The target, a GNAT-family acetyltransferase from Micromonosporaceae: MPIELICRFPVDDRELSVLHARAFGADPAVVQPWSQRLERHALTWVGAFEDGRLAGFVQVCWDGGSHAFILDTAVDPDRQRHGLGARLVAAAAAEARAAGCEWLHVDFEPHLEKFYLDGCGFRPTRAGLLRLI

The starting antibody Fv: VH: QVQLVQSGAEVKKPGASVKVSCKASGYDFTFTIMHWVRQAPGQGLEWIGKIFTFTDDTHFNQKFEDRATLTVDRSTSTVYMELSSLRSEDTAVYYCAKDLDGDIAYWGQGTTVTVSS VL: DIQMTQSPSSLSASVGDRVTITCRTSGNVDGDLAWYQQKPGKAPKLLIYNADSLEDAVPSRFSGSGSGTDYTLTISSLQPEDFATYYCQHSSYPPYTFGGGTKVEIK

A model of the two together, with the target as the first chain:
């Protein structure tokens, strides 16, 4: 059962919306316009595929400069023991480096500290969130 | 399948250095973590450190930080562990091992290093 | 550094016995605990990760439990091939220390 990583894969909005909802614990998934949003605004995105089914996803945003930012690292809850999260983040880092970025950033909830710092090698910095709604 | 093949046994004198290789195959080496662990004769397991194969970043057990060096050759999918200023208590089997989600899941066959005068 | 204390250091048991090995940590490892089996002359083999998850191809007679600072490996019905030394290890924060080991001998 090899899992294949595909950069900038053709996005099926329904499939990605379902994966995202499952990874973040949402019950009903609203279908989002992922394909349009990613094509217009993302530096890149990476999918992990098993037998043609999307099992993992990461997107990278930027402003065309030397900094890129991970949004949403989503892994199918049923595929957690395969190292997919770290593989997706590493692929995102390779894409950002190829685009000329010097730094890849991520913000994360405390329970993900081991994953990003210890598992992916990010250096801790101070970050903050301001709720707007 | 994941395979980790280490270099052969080494005999060294006190004060020398040793460099053990670990060649990986059967998986995407580029975005992984390689651990090194040793086991002295009749003793338990001791974690030495790890290296991120993409960035070359390393984390060490403080006990080894001044004497151990981890490097990677991405073109040959090989990780190296060098230990300097050897002492008799460094006599051990040295293992490389591949990380899986924070656990040390796949181990090499081990390399015996003997330090004796 | 988190210290790992395994008990007992050795035990003898008969085929079919239930065997329990404990691992106490000097600080909370929050379930980031693994169990390994090592046979003489061989590399360690991962049995249990995340305290209670069974690694692929490991027999179901092995189980793990525990939380915080107290963890247990159980072999529900000891088999002749289970003669080995067992180690716990935490993966919470470096250094990822191992317990001192528990040698299981078959009577």
């Amino acid at each position: 059962m090899p899992i294949e990583l595909i950069c900038r894969f053709p996005v099926d909005d329904r499939e990605l919306s379902v994966l995202h909802a499952r990874a973040f614990g949402a019950d009903p998934a609203v279908v989002q316009p992922w394909s349009q949003r990613l094509e217009r605004h993302a530096l890149t995105w990476v999918g992990a595929f098993e037998d043609g089914r999307l099992a993992g996803f990461v997107q990278v945003c930027w402003d065309g400069g030397s900094h890129a930012f991970i949004l949403d690292t989503a892994v199918d809850p049923d595929r957690q023991r395969h190292g997919l999260g770290a593989r997706l983040v590493a692929a995102a880092a390779a894409e950002a480096r190829a685009a000329g970025c010097e730094w890849l950033h991520v913000d994360f909830e405390p329970h993900l500290e081991k994953f990003y710092l210890d598992g992916c090698g990010f250096r801790p910095t101070r970050a903050g969130l301001l709720r707007l709604i | 399948q994941v395979q980790l093949v280490q270099s052969g046994a080494e005999v060294k004198k006190p004060g020398a250095s040793v460099k053990v290789s670990c060649k990986a195959s059967g998986y995407d080496f580029t975005f992984t973590i390689m651990h090194w662990v040793r086991q002295a004769p009749g003793q338990g397991l001791e974690w030495i450190g790890k290296i991120f194969t993409f960035t070359d970043d390393t984390h060490f057990n403080q006990k080894f930080e001044d004497r151990a060096t981890l490097t990677v050759d991405r073109s040959t999918s090989t990780v190296y562990m060098e230990l300097s200023s050897l002492r008799s208590e460094d006599t051990a089997v040295y293992y490389c091992a591949k990380d899986l989600d924070g656990d040390i899941a796949y181990w090499g066959q081990g390399t015996t290093v003997t330090v004796s005068s | 550094d988190i210290q790992m204390t395994q008990s007992p250091s050795s035990l003898s048991a008969s085929v079919g016995d239930r065997v329990t090995i404990t691992c106490r940590t000097s600080g909370n490892v929050d379930g980031d605990l693994a169990w390994y089996q090592q046979k003489p002359g061989k590399a360690p083999k991962l049995l249990i990760y995340n305290a209670d998850s069974l690694e692929d191809a490991v027999p179901s007679r092995f189980s793990g439990s525990g939380s915080g600072t107290d963890y247990t490996l159980t072999i529900s019905s000891l088999q002749p091939e289970d003669f080995a030394t067992y180690y716990c290890q935490h993966s919470s924060y470096p250094p990822y220390t191992f317990g001192g080991g528990t040698k299981v001998e078959i009577k």

Antibody residues are marked HC (heavy chain) or LC (light chain) and numbered sequentially along each chain; unmarked residues belong to the target. All structures and binding effects here were computed rather than measured.

The site spanned a helical face bearing A90, A93, A94 and R97, the loop from R81 to G83, and the stretch from K114 to G121. HC aromatic rings covered the alanines, acidic residues from both chains paired with R81, and HC K50 paired with D118.

## Trial 1: LC S92D + LC P94K

These CDR-L3 positions only grazed K114 and D118, respectively. The calculation had no real preference between the variant and the starting design, which remained the running best. LC D92 still just brushed K114 and LC K94 found no lasting partner, so complementary charges nearby had produced no salt bridge.

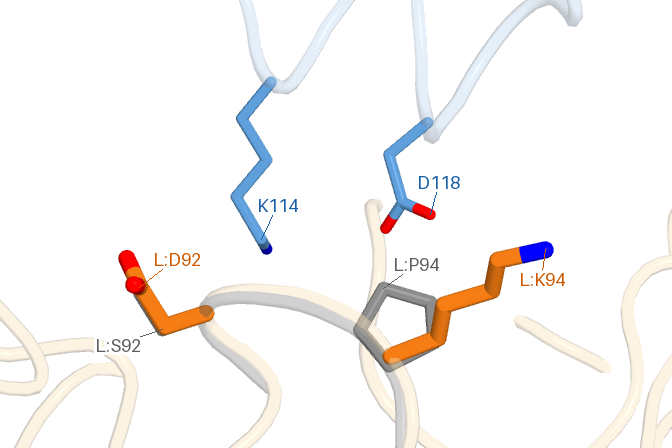
LC S92D + LC P94K near K114 and D118, with old side chains gray, new ones orange and target residues blue. The close-ups each come from a single predicted structure, whose polar contacts are dashed; the text follows the consensus of the predictions, so the two can differ.

## Trial 2: HC F52W + HC L100S

HC F52 lay against D118, C120 and G121, while HC L100 packed against R81 and H82 and hydrogen-bonded to R81 through its backbone. The swaps were predicted to impair binding severely. No reliable pose emerged. Tryptophan may have been too bulky, or serine too small to cover the loop.

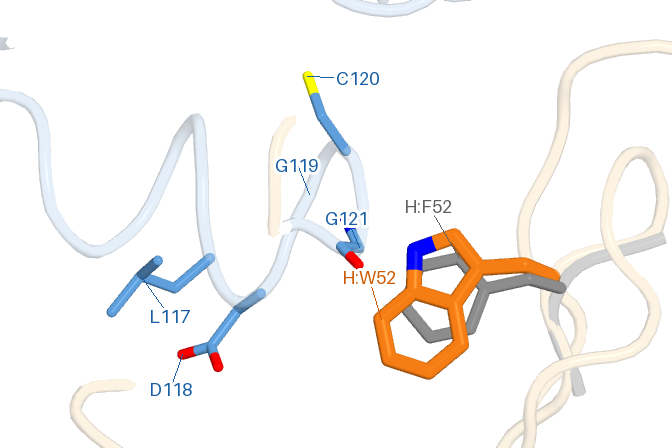
HC F52W beside the target stretch from L117 to G121.

## Trial 3: HC T32S + HC D99N

Neither HC T32 in CDR-H1 nor HC D99 in CDR-H3 touched the target consistently. The calculation favored this pair, and it became the running best.

HC S32 remained out of contact, but HC N99 hydrogen-bonded to the D118 backbone, plausibly because an amide can donate a hydrogen bond where a carboxylate cannot. The pose shifted, bringing HC F31 onto V89, A93 and C120 while breaking hydrogen bonds from HC K50, HC D101 and LC S91.

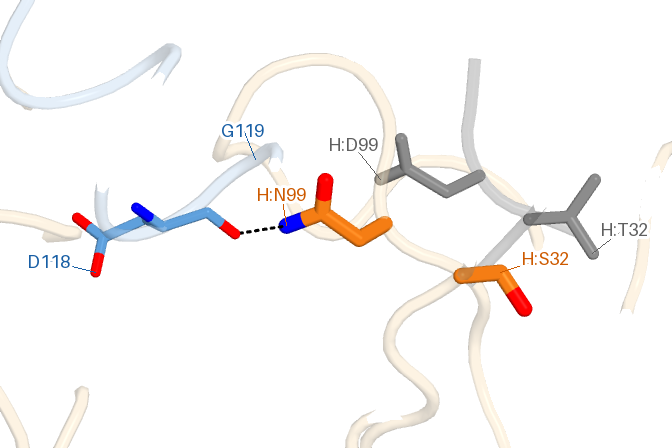
HC T32S + HC D99N, with D118 and G119.

## Trial 4: HC F31E + HC D101K + LC D32M

HC F31 covered V89, A90, A93 and C120; HC D101 rested against F115, and LC D32 against K114. This combination was strongly disfavored and gave no dependable pose. Placing a charge on the nonpolar patch was a likely cost, although the other swaps could have contributed.

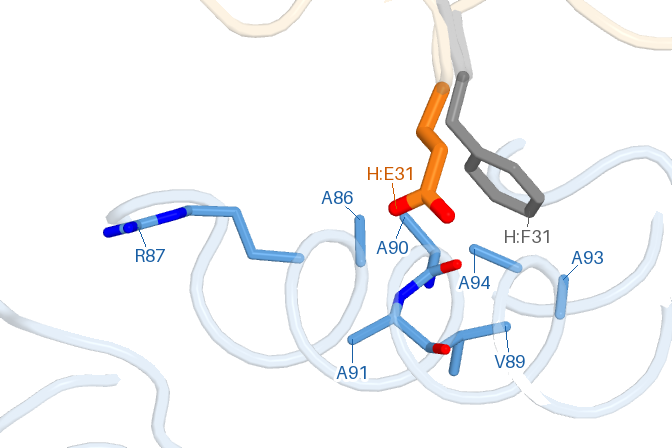
HC F31E, overlaid on the earlier design's pose, near V89, A90, A93 and A94.

## Trial 5: HC N99D + HC D103N

HC N99 bonded to the D118 backbone, and HC D103 formed salt bridges with R81 and K114. Predicted binding fell sharply. HC D99 had no stable contact, HC N103 only skimmed R81, and HC F31 left V89 and A93. The charge and the amide apparently suited their previous places better.

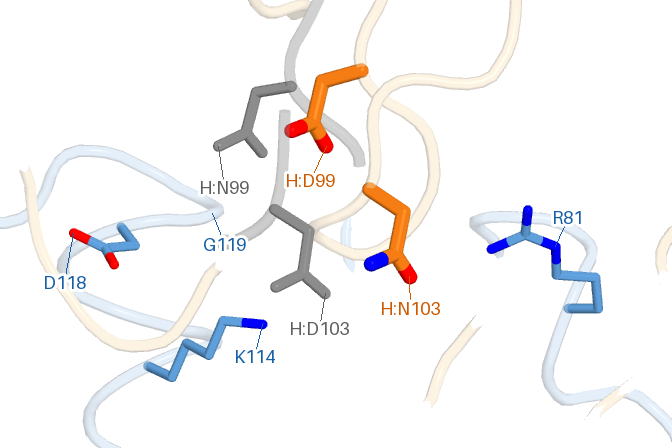
HC N99D + HC D103N, with R81, K114, D118 and G119.

## Trial 6: HC A105V + LC D30K + LC D32N

Of the old residues, only LC D32 in CDR-L1 made steady contact, packing against K114. The swaps were predicted to improve binding, and all three joined the running best. LC N32 kept that packing, HC V105 grazed R81, and LC K30 had no regular partner. These contacts did not explain the gain.

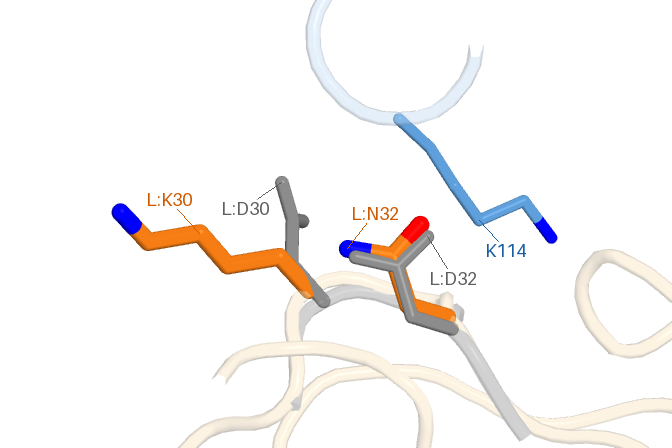
LC D30K + LC D32N near K114.

## Trial 7: HC D103W + LC N50Q

HC D103 bridged R81 and K114, while LC N50 in CDR-L2 hydrogen-bonded to K114. Predicted binding hardly changed, so the running best stood.

HC W103 packed against K114, and LC Q50 lost contact. New hydrogen bonds, from the HC G102 backbone and LC S91 to K114 and from LC Y49 to R81, may have offset the missing salt bridges.

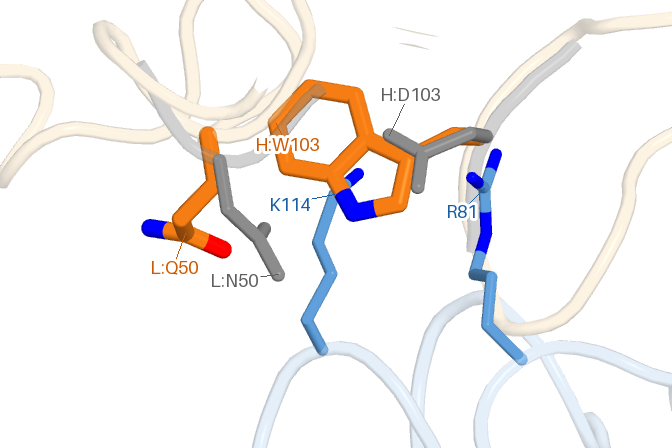
HC D103W + LC N50Q, with R81 and K114.

## Trial 8: HC D101V + LC N50F

HC D101 lay against F115, and LC N50 bonded to K114. The calculation heavily disfavored the pair, finding no convincing pose. Both swaps put nonpolar side chains in place of small polar ones, perhaps disturbing the fit, but their effects could not be separated.

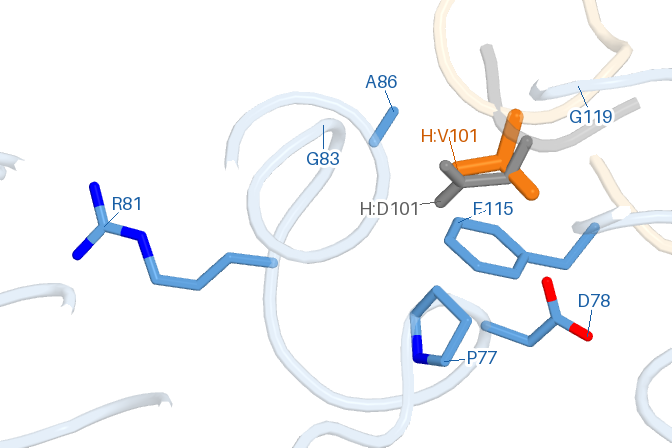
HC D101V amid R81, G83, A86, F115 and G119.

## Trial 9: HC D101Q + LC E55D

HC D101 packed against F115, and LC E55 in CDR-L2 formed a salt bridge with R81. A large loss of binding was predicted.

HC Q101 hydrogen-bonded to the backbone from G83 through A86, yet the shorter LC D55 made no lasting contact. HC L100 and LC Y49 also lost their packing on R81, and HC D103 its salt bridge there. Releasing this arginine probably outweighed the new bonds.

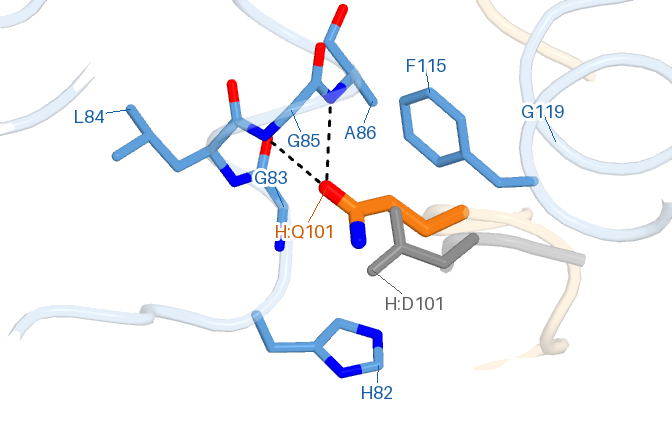
HC D101Q beside G83, L84, G85, A86 and F115.

## Trial 10: HC S32D + HC L100E + HC V105D

HC L100 held R81 through packing and a backbone hydrogen bond, HC V105 brushed it, and HC S32 had no steady partner. These swaps were predicted to impair binding greatly. HC E100 merely grazed H82, and neither aspartate engaged the target. Extra negative charge seemed a poor substitute for leucine's packing.

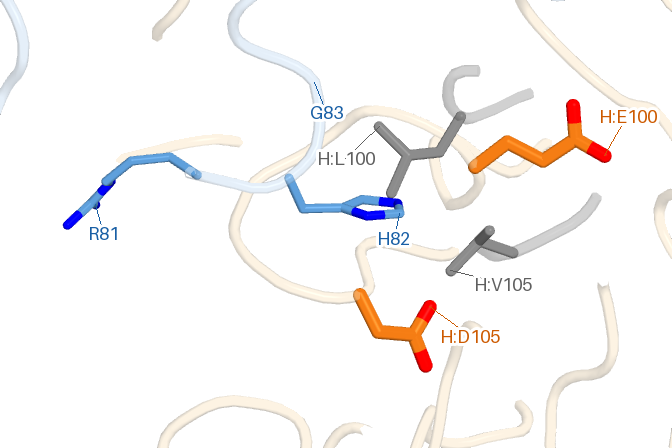
HC L100E + HC V105D near R81, H82 and G83.

## Trial 11: HC D28W + HC F52S + HC D101L

HC D28 skimmed A90, HC F52 covered C120 and G121, and HC D101 met F115. The variant was strongly disfavored, with no trustworthy pose. Phenylalanine may have fitted HC position 52 better than either serine or tryptophan, though neither replacement was tested alone.

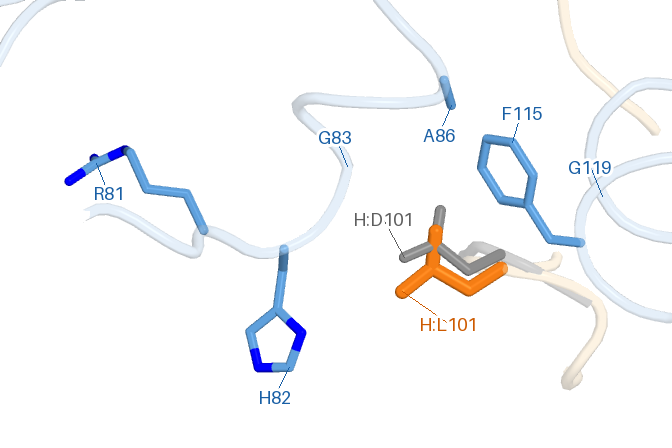
HC D101L among R81, G83, A86, F115 and G119.

## Trial 12: LC P95T

LC P95 in CDR-L3 made no consistent target contact. This single swap was favored by the calculation and entered the running best.

LC T95 also stayed clear of the target, but LC Y93 now packed against L117 and R123, and LC S91 hydrogen-bonded to D118 in place of LC Y96. Removing proline's backbone constraint probably let the loop settle differently.

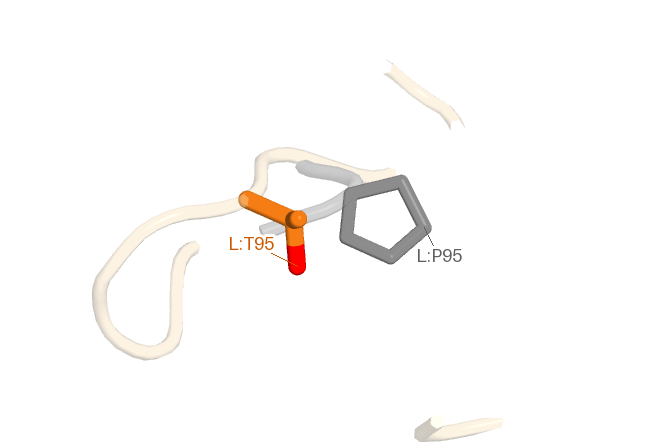
LC P95T, with no target residue close enough to be drawn.

## Trial 13: HC F54L + LC T95P

HC F54 in CDR-H2 packed against A93 and R97, with a backbone hydrogen bond to R97; LC T95 had no direct partner. The calculation disfavored the pair by a wide margin. HC L54 hardly reached R97, while LC S91 lost its bond to D118 and LC Y93 left L117. Losing the ring and restoring proline may both have cost binding.

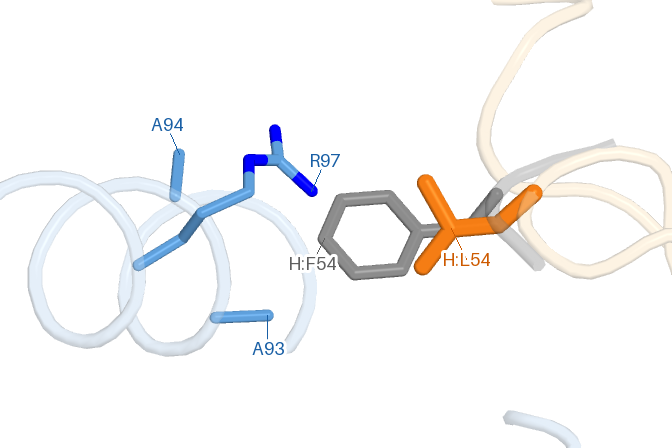
HC F54L, with A93, A94 and R97.

## Trial 14: LC Y93W + LC Y96K

LC Y93 lay across L117, R123 and P124, whereas LC Y96 only brushed D118. The predicted effect was about neutral, and the swaps were not kept. LC W93 covered the same residues, suggesting room for either ring. LC K96 formed no salt bridge, LC S91 lost its bond to D118, and HC N99 switched to the G119 backbone.

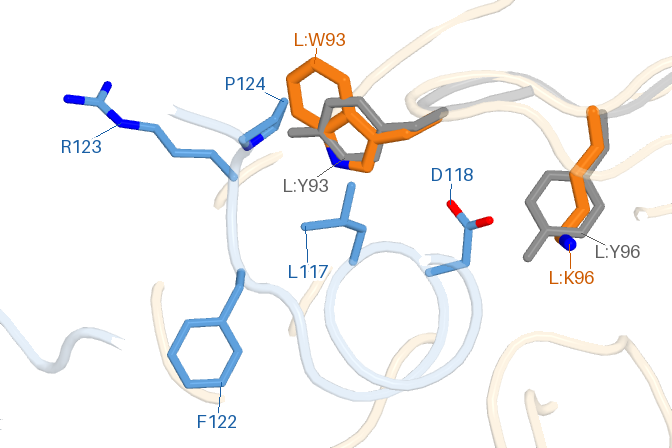
LC Y93W + LC Y96K near L117, D118, R123 and P124.

## Trial 15: HC F54N + LC Y49Q + LC Y93L

HC F54 covered A93 and R97, the framework residue LC Y49 lay against R81, and LC Y93 spanned L117, R123 and P124. Binding was predicted to weaken greatly.

The pose shifted. LC Q49 still met R81 and LC L93 packed against E113, L117 and D118, but HC N54 lost contact and HC F31 left V89 and C120. As with leucine earlier, the result suggested that HC position 54 benefited from a broad ring.

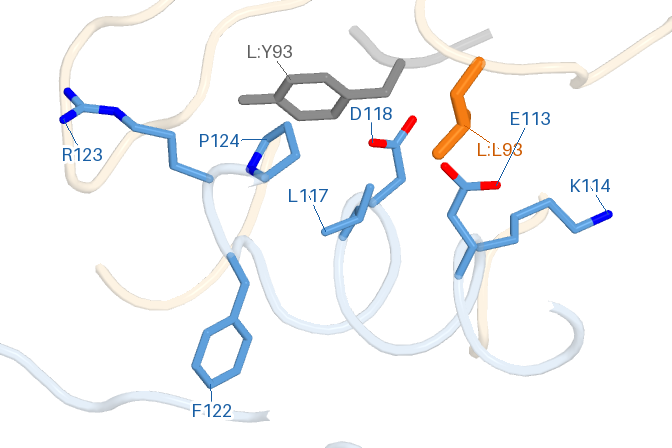
LC Y93L near E113, L117, D118, R123 and P124.

## What the predictions favored

The best design came from trial 12 and carried HC T32S + HC D99N + HC A105V + LC D30K + LC D32N + LC P95T. It had a confidently modelled interface and was predicted to bind far better than the start.

Its sequence: VH: QVQLVQSGAEVKKPGASVKVSCKASGYDFTFSIMHWVRQAPGQGLEWIGKIFTFTDDTHFNQKFEDRATLTVDRSTSTVYMELSSLRSEDTAVYYCAKNLDGDIVYWGQGTTVTVSS VL: DIQMTQSPSSLSASVGDRVTITCRTSGNVKGNLAWYQQKPGKAPKLLIYNADSLEDAVPSRFSGSGSGTDYTLTISSLQPEDFATYYCQHSSYPTYTFGGGTKVEIK

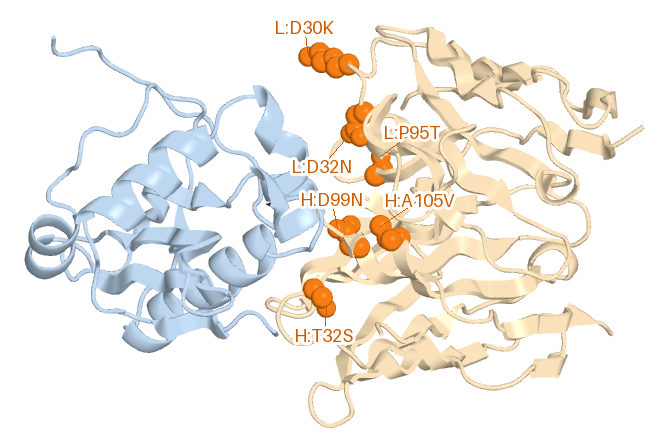
The final complex, with the target pale blue, the binder pale orange and side chains changed from the start as orange spheres.

The predictions favored keeping phenylalanines at HC 31, 52 and 54, over the helical face from V89 to R97 and the neighboring C120 and G121. R81 was well served by packing from HC L100 and LC Y49 and salt bridges from LC E55 and HC D103. The latter also reached K114, although tryptophan could replace it alongside LC N50Q.

Around D118, the preferred arrangement combined a salt bridge from HC K50 with hydrogen bonds from HC N99 and LC S91. Threonine rather than proline at LC 95 appeared to help an aromatic residue at LC 93 cover L117, R123 and P124.

The calculations argued against replacing the HC phenylalanines, making HC L100 polar, shortening LC E55 or altering HC D101 beside F115. Each of those swaps came with others, so the individual penalties remained uncertain. Charges added simply because an opposite charge lay nearby brought no evident predicted benefit.